# A nanobody against a CENP-V/GFA domain protein

The starting design is a nanobody modelled against a CENP-V/GFA domain-containing protein from Gammaproteobacteria. Its CDR1 lies over the target's exposed loop and strand residues, CDR2 reaches a neighboring loop, and CDR3 stretches toward the C-terminal segment. Every structure and effect here is computed by a prediction model, and no binding was measured.

Target: MKGQCHCGNVKLEIPEVTETGTSCNCSVCSRYGAIWGYFTKADVTLTIGDGGLSSYCYGDKSISFNFCKVCGGLTHYSSTTHGAGERLAVNYRMFGPDVLEQIRIRHFDGAATWKYLD

Starting nanobody: QVQLVESGGGLVQAGDSLRLSCAASGRFFYVYDMGWFRQALGKEREFVAVISFNGGRTYYTDSVKGRFTISRDNAKNTVYLQMNSLKPEDTAVYYCARGAGPFGGPLVDPNDADYWGQGTQVTVSS

Folding the sequences together gives this model.
């Protein structure tokens, strides 16, 4: 299963779609409309073109959000602390609407209660 | 489709041991925190134990600490609950649960699970 940012500078390949994905309402995730699928780094093939990545750490800096430096697409995030180098979340928005139809989207209240609402 | 199937329940005497197993189908078992919850007759489902995706962290409800041990085998897609020194108060249906994510939080709230097993009955007679 292949996905990419709009300009193609960042490409992602996953072995298959996960059963569920996460929509978080926190300030970063809500602004990008991200839908997170959870993997390990071993599951995901990342190809980063000459344009490179931009990274953003927010709050306690436990998560590094990664963006295509050319088109600004939010492609994936990784842990900076617990599970660093092991875990990676892909943004399913990079895989298109047909892939999104295959997943059950769970709604996470990262802005307030730190719980799933559904 | 993810399915969780518990086994190993039964009727035992106070002070006995039981080992519960939960076999998971589907992919990506090794990405998710896994937990055990229980529900006694007429009560709400309550947290028992949780284990992180890589087995590196475990958490237990106070009433089972020192008696119960959660473990996992990611090669077999299986999570276990070793229950020692069983008490009549441990009588319940035991449920296996898979955490939904995000990374790092313990699975102690039922709403944070995205899949549940059918349950296995544990009955401890005095």
């Amino acid at each position: 299963m292949k996905g990419q940012c709009h300009c193609g500078n960042v490409k992602l390949e996953i072995p298959e779609v996960t059963e569920t994905g996460t929509s978080c309402n926190c300030s970063v995730c809500s602004r990008y409309g991200a839908i997170w699928g959870y993997f390990t780094k071993a599951d995901v093939t990342l190809t980063i073109g000459d344009g490179g990545l931009s990274s953003y750490c927010y709050g306690d800096k436990s998560i590094s959000f990664n963006f295509c430096k050319v088109c600004g697409g939010l492609t994936h995030y990784s842990s900076t602390t617990h599970g660093a180098g092991e875990r990676l979340a892909v943004n399913y928005r990079m895989f298109g609407p047909d892939v999104l139809e295959q997943i059950r989207i769970r709604h996470f209240d990262g802005a307030a209660t730190w719980k799933y609402l559904d | 489709q993810v399915q969780l199937v518990e086994s190993g329940g039964g009727l035992v005497q106070a002070g006995d041991s039981l080992r519960l197993s939960c076999a998971a189908s589907g992919r990506f078992f090794y990405v998710y925190d896994m937990g055990w919850f229980r529900q006694a007759l007429g009560k709400e489902r309550e947290f028992v134990a949780v284990i992180s995706f890589n087995g590196g962290r475990t958490y237990y409800t106070d009433s089972v600490k020192g008696r119960f041990t959660i473990s996992r085998d990611n090669a077999k897609n299986t999570v276990y609950l070793q229950m020692n020194s069983l008490k009549p108060e441990d009588t319940a249906v035991y449920y296996c649960a898979r955490g939904a994510g995000p990374f790092g939080g313990p699975l102690v709230d039922p709403n944070d699970a995205d899949y549940w097993g059918q349950g296995t009955q544990v009955t401890v007679s005095s």

Numbering runs sequentially along each chain, without an antibody scheme. Mutations are always in the nanobody, and each variant is built on and compared with the template, the best design so far.

## The CDR3 loop and its partners in CDR1 and CDR2

Gly104 in CDR3 has no lasting contact with the target, so what does Gly104Asn do? Predicted affinity decreases, and the model cannot place the nanobody confidently. The loop may need glycine's flexibility or small size here.

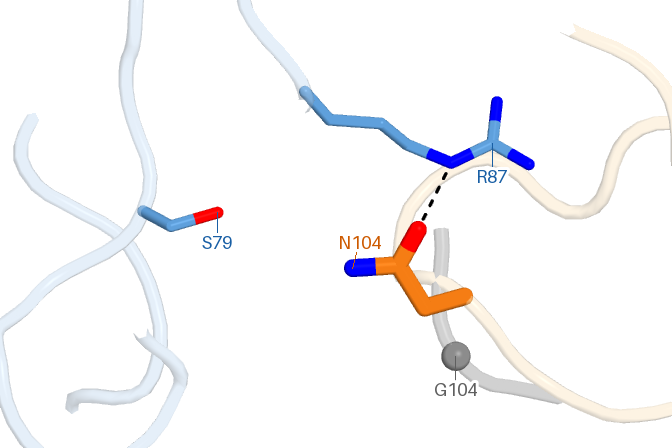
Gly104Asn near target Ser79 and Arg87, with the old side chain in gray, the new one in orange and target residues in blue. Dashes in these pictures mark polar contacts in a single prediction; the discussion ignores those that don't recur across predictions.

Pro102 rests against the target's Phe108 and Tyr116, and Phe103 against its Tyr38, Tyr77, Arg87 and Leu88. How does Pro102Leu with Phe103Gln fare? The pair is computed to be very unfavorable, leaving no reliable pose. Losing proline's rigidity, phenylalanine's nonpolar ring or both could be responsible.

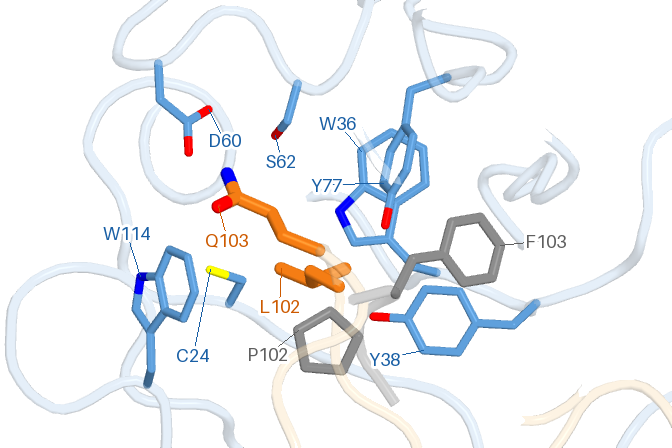
Pro102Leu and Phe103Gln, with target residues including Tyr38, Tyr77 and Trp114.

What about Arg27Val with Asp112Glu, where the CDR1 arginine forms a salt bridge with target Glu16 and the CDR3 aspartate hydrogen-bonds to the backbone of target Tyr116? Predicted affinity decreases sharply. The binding mode becomes uncertain, and the contacts do not reveal which mutation matters or why.

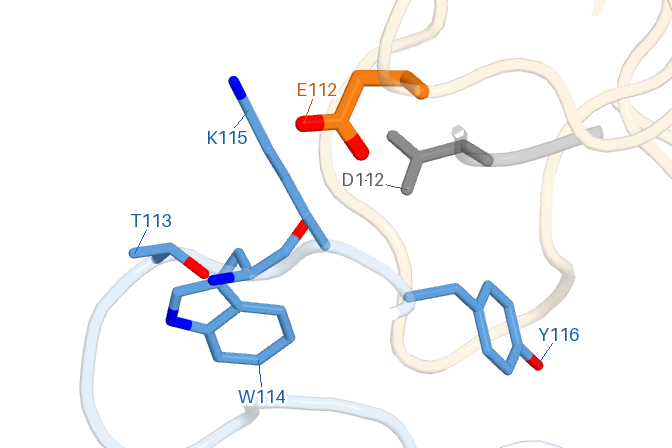
Asp112Glu beside target Trp114, Lys115 and Tyr116.

Gly101 only grazes the target's Tyr38 and Tyr116, while Gly104 has no steady partner. What follows from Gly101Ile with Gly104Phe? The result is computed to be strongly unfavorable, with no dependable placement. Two bulky side chains may crowd the loop or restrict its shape.

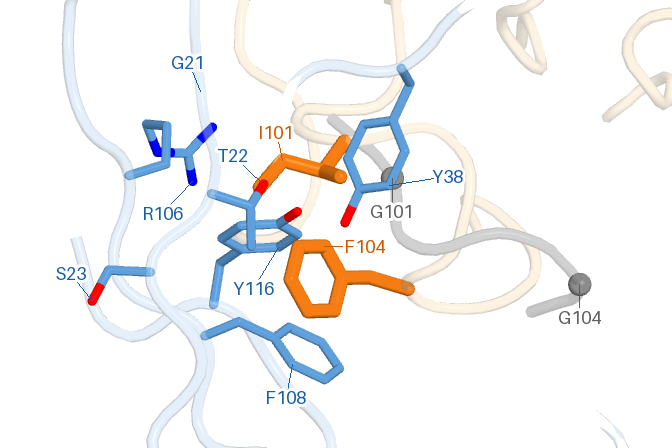
Gly101Ile and Gly104Phe overlaid on the template's pose, near target Thr22, Tyr38, Phe108 and Tyr116.

Phe53 in CDR2 lies against the target's Glu86 and Arg87, and Arg98 in CDR3 forms a salt bridge with its Glu19. How does Phe53Glu with Arg98Gly compare? Predicted affinity decreases greatly, and the model settles on no clear pose. Plausible causes are a new negative charge beside target Glu86 and the loss of the salt bridge.

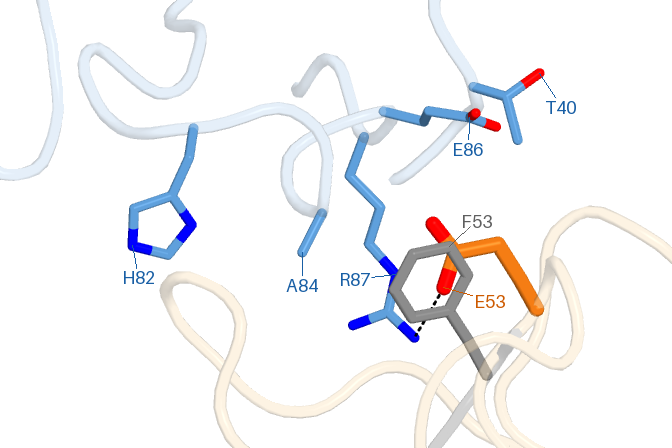
Phe53Glu among target Thr40, His82, Glu86 and Arg87.

## The CDR1 aromatics

Tyr30 touches target Thr40 and hydrogen-bonds to target Asp43, whereas Tyr32 just brushes the target's Thr18 and Glu19. What happens with Tyr30Val and Tyr32Pro? Together they are computed to be highly unfavorable, and the pose is unresolved. Valine's side chain cannot donate a hydrogen bond, and proline may distort the loop.

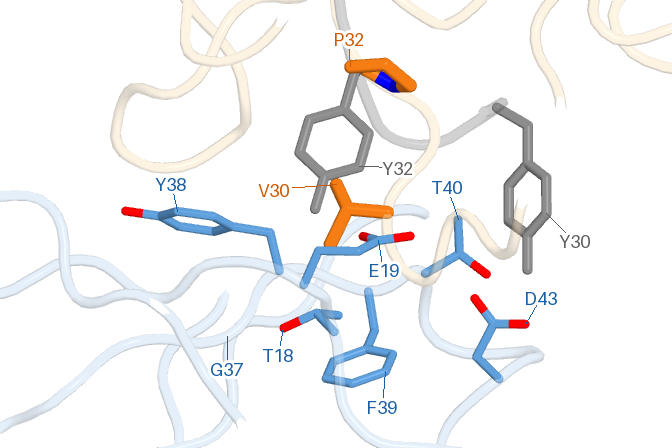
Tyr30Val and Tyr32Pro overlaid on the template's pose, near target Thr18, Glu19, Thr40 and Asp43.

And if Tyr30His alone replaces that partner of target Thr40 and Asp43? Predicted affinity increases, and this variant becomes the template. His30 keeps the hydrogen bond to Asp43, the nanobody's Phe53 picks up the contact with Thr40, and its Val31 leaves target Tyr38. A smaller ring that still donates a hydrogen bond may fit better.

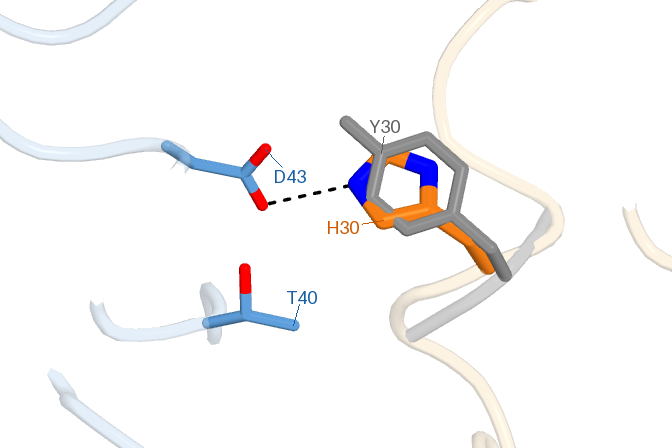
Tyr30His beside target Thr40 and Asp43.

Tyr32 now skims the target's Thr18, Glu19 and Thr20. What is the effect of Tyr32Asn? A large decrease in predicted affinity follows, without a trustworthy pose. Such light contacts do not explain it, though the ring may support the nanobody's own loops.

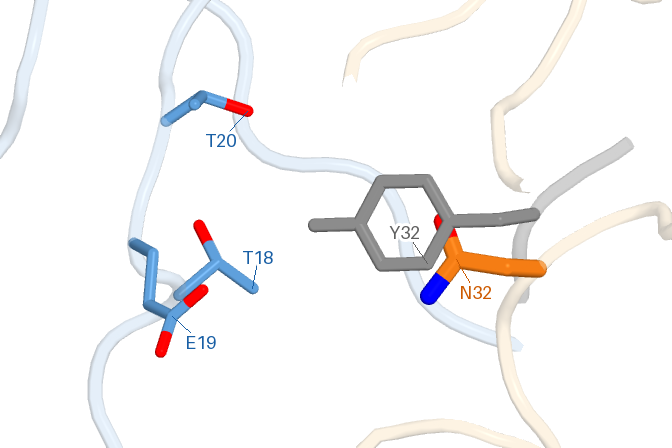
Tyr32Asn near target Thr18, Glu19 and Thr20.

## CDR1 and CDR3 across the target's face

Val31 touches target Phe39 and makes a backbone hydrogen bond to target Arg87, while Asp112 still meets target Tyr116. What do Val31Tyr and Asp112Trp bring? They are computed to be strongly favorable, and both enter the template.

Tyr31 keeps valine's contacts and adds the target's Thr40 and Asp43. Trp112 trades Tyr116 for a backbone hydrogen bond to target Arg106. The nanobody's Pro102, Asn111 and Asp114 gain contacts with target Trp114, Tyr116 and Arg106, respectively, while its Phe28 and His30 lose some packing. Wider coverage by the tyrosine and a resettled CDR3 may both contribute.

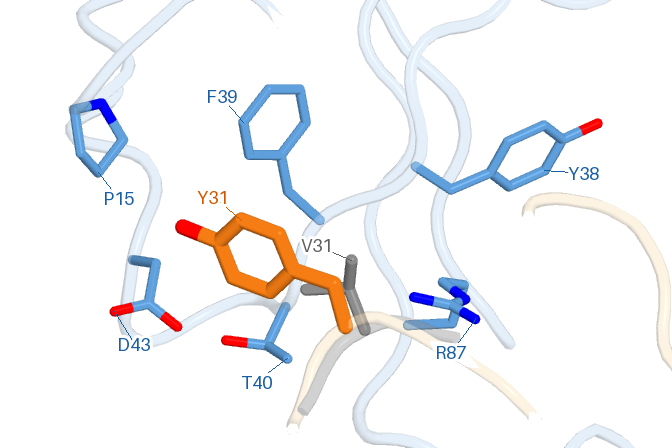
Val31Tyr with target Phe39, Thr40, Asp43 and Arg87.

Asp109 in CDR3 sits against target Lys115. How does Asp109Trp perform? Predicted affinity decreases steeply, and no convincing pose emerges. A small acidic side chain probably suits the neighboring lysine better than a bulky, neutral ring.

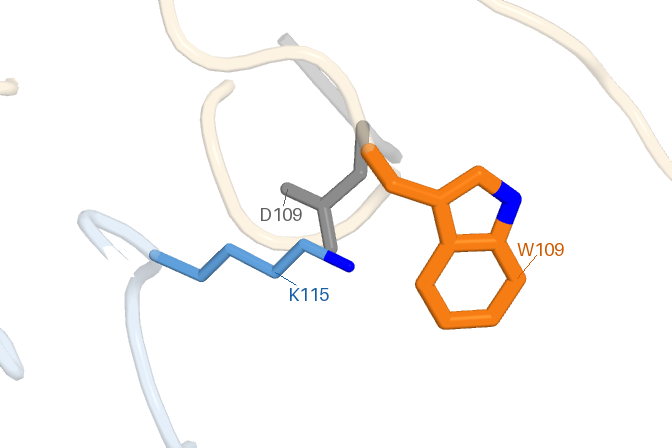
Asp109Trp next to target Lys115.

Arg27 holds its salt bridge to target Glu16, and Phe28 leans on the target's Pro15 and Glu16. Where do Arg27Thr and Phe28Gln lead? The pair is computed to be favorable and is carried forward. Thr27 only glances off target Glu19, Gln28 stays against Glu16, and the nanobody's Tyr31 gains a hydrogen bond to Glu16 while leaving target Thr40. In CDR3, Ala100 now nestles against the target's Arg106 and Tyr116. The smaller pair may give Tyr31 room to reach the glutamate.

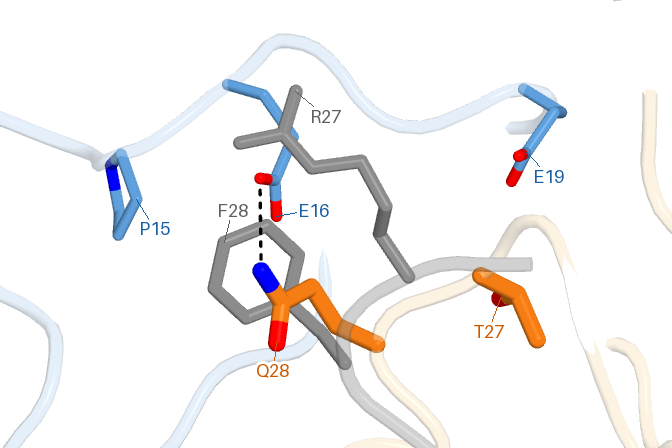
Arg27Thr and Phe28Gln near target Pro15, Glu16 and Glu19.

In this template, Gly101 hydrogen-bonds through its backbone to target Tyr116, and Asp114 has a hydrogen bond to target Thr20 and a salt bridge to target Arg106. What comes of Gly101Ala with Asp114Met? Predicted affinity decreases markedly, and the placement is uncertain. Methionine cannot replace those polar interactions, and even a methyl group may crowd position 101.

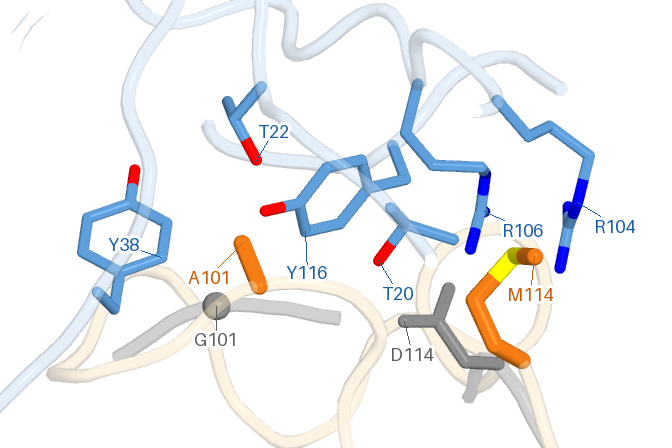
Gly101Ala and Asp114Met overlaid on the template's pose, near target Thr20, Arg106 and Tyr116.

Tyr31 spans the target's Glu16, Thr18, Phe39 and Asp43, and Ala113 makes a backbone hydrogen bond to target Arg106. How do Tyr31Leu and Ala113Val compare? They are computed to be unfavorable. Leu31 retains only target Phe39 and the backbone bond to target Arg87, while Val113 scarcely reaches Arg106. A new hydrogen bond from the nanobody's Thr27 to target Glu19 apparently does not compensate.

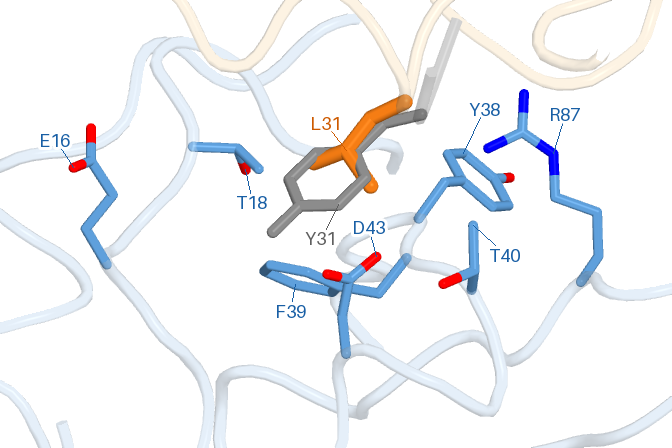
Tyr31Leu among target Glu16, Thr18, Phe39, Asp43 and Arg87.

His30 bonds to target Asp43, and Phe103 now sits among the target's Tyr38, Phe108 and Trp114. What does His30Tyr with Phe103Leu produce? Predicted affinity decreases substantially. Tyr30 keeps the bond to Asp43, but Leu103 finds no stable contact, and the nanobody's Tyr31 and Tyr32 lose hydrogen bonds to the target's Glu16 and Glu19. Losing the aromatic packing is a likely cause, although the pair also undoes an earlier gain.

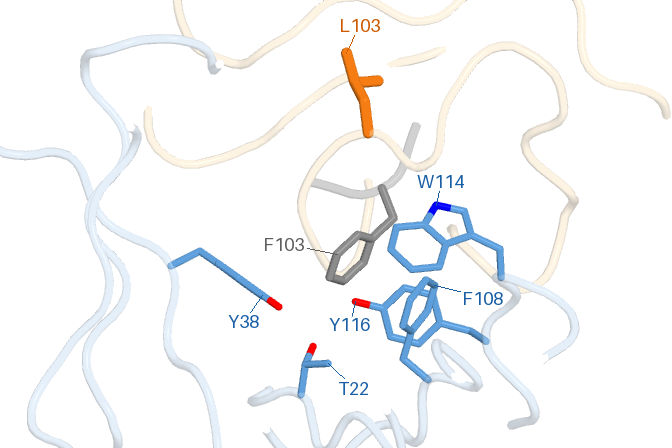
Phe103Leu near target Tyr38, Phe108, Trp114 and Tyr116.

Thr27 lightly touches target Glu19, and Ala100 fits against the target's Arg106 and Tyr116. What happens with Thr27Met and Ala100Ser? This combination is computed to be unfavorable. Met27 has no consistent partner, Ser100 makes only faint contacts, and the nanobody's Asp114 loses its salt bridge to Arg106, though its Leu107 gains target Trp114. Serine's hydroxyl may disturb a snug site.

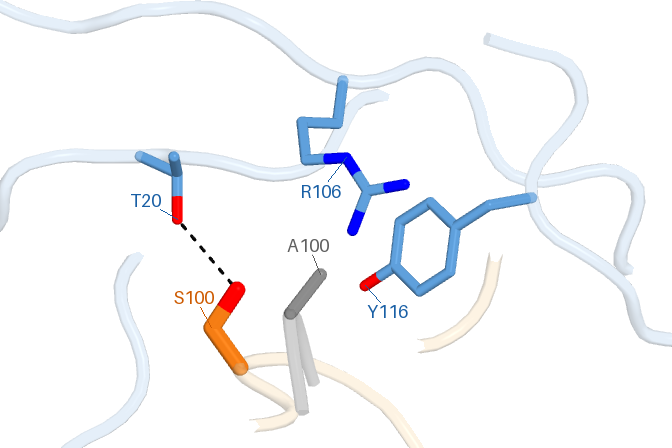
Ala100Ser with target Thr20, Arg106 and Tyr116.

## What this target wants

The best design carries Arg27Thr, Phe28Gln, Tyr30His, Val31Tyr and Asp112Trp. Its interface is modelled with confidence, and its predicted affinity is far above that of the start.

Final nanobody: QVQLVESGGGLVQAGDSLRLSCAASGTQFHYYDMGWFRQALGKEREFVAVISFNGGRTYYTDSVKGRFTISRDNAKNTVYLQMNSLKPEDTAVYYCARGAGPFGGPLVDPNWADYWGQGTQVTVSS

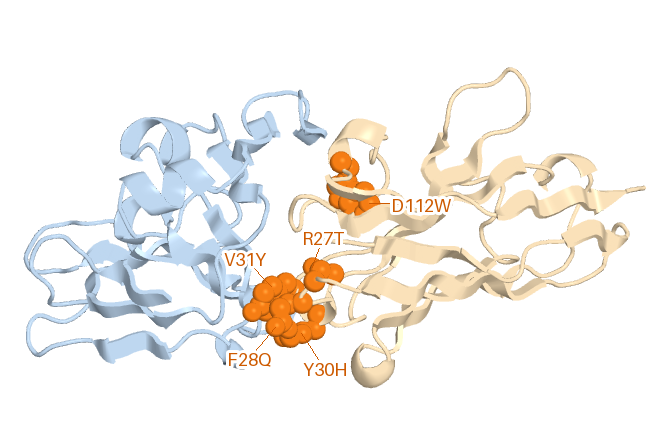
The final complex, with the target in pale blue, the nanobody in pale orange and side chains that differ from the start as orange spheres.

In CDR1, the predictions favor histidine at 30 to bond with target Asp43, tyrosine at 31 to span target Glu16 and Phe39, and tyrosine at 32 beside target Glu19. The smaller, polar Thr27 and Gln28 are favored as a pair.

In CDR3, they favor an aromatic ring at 103 against the target's Tyr38, Phe108 and Trp114, along with compact Ala100, Gly101, Pro102 and Gly104. Trp112 is supported only in combination with Tyr31. They also favor complementary charges: the nanobody's Arg98 opposite target Glu19, its Asp109 opposite target Lys115, and its Asp114 opposite target Arg106.

The predictions argue against enlarging the CDR3 glycines, removing those charges, or replacing the rings at 31, 32, 53 and 103 with nonaromatic side chains. Much of this rests on paired mutations, so the cleanest evidence concerns His30, Tyr32, Gly104 and Asp109, where single changes were tested.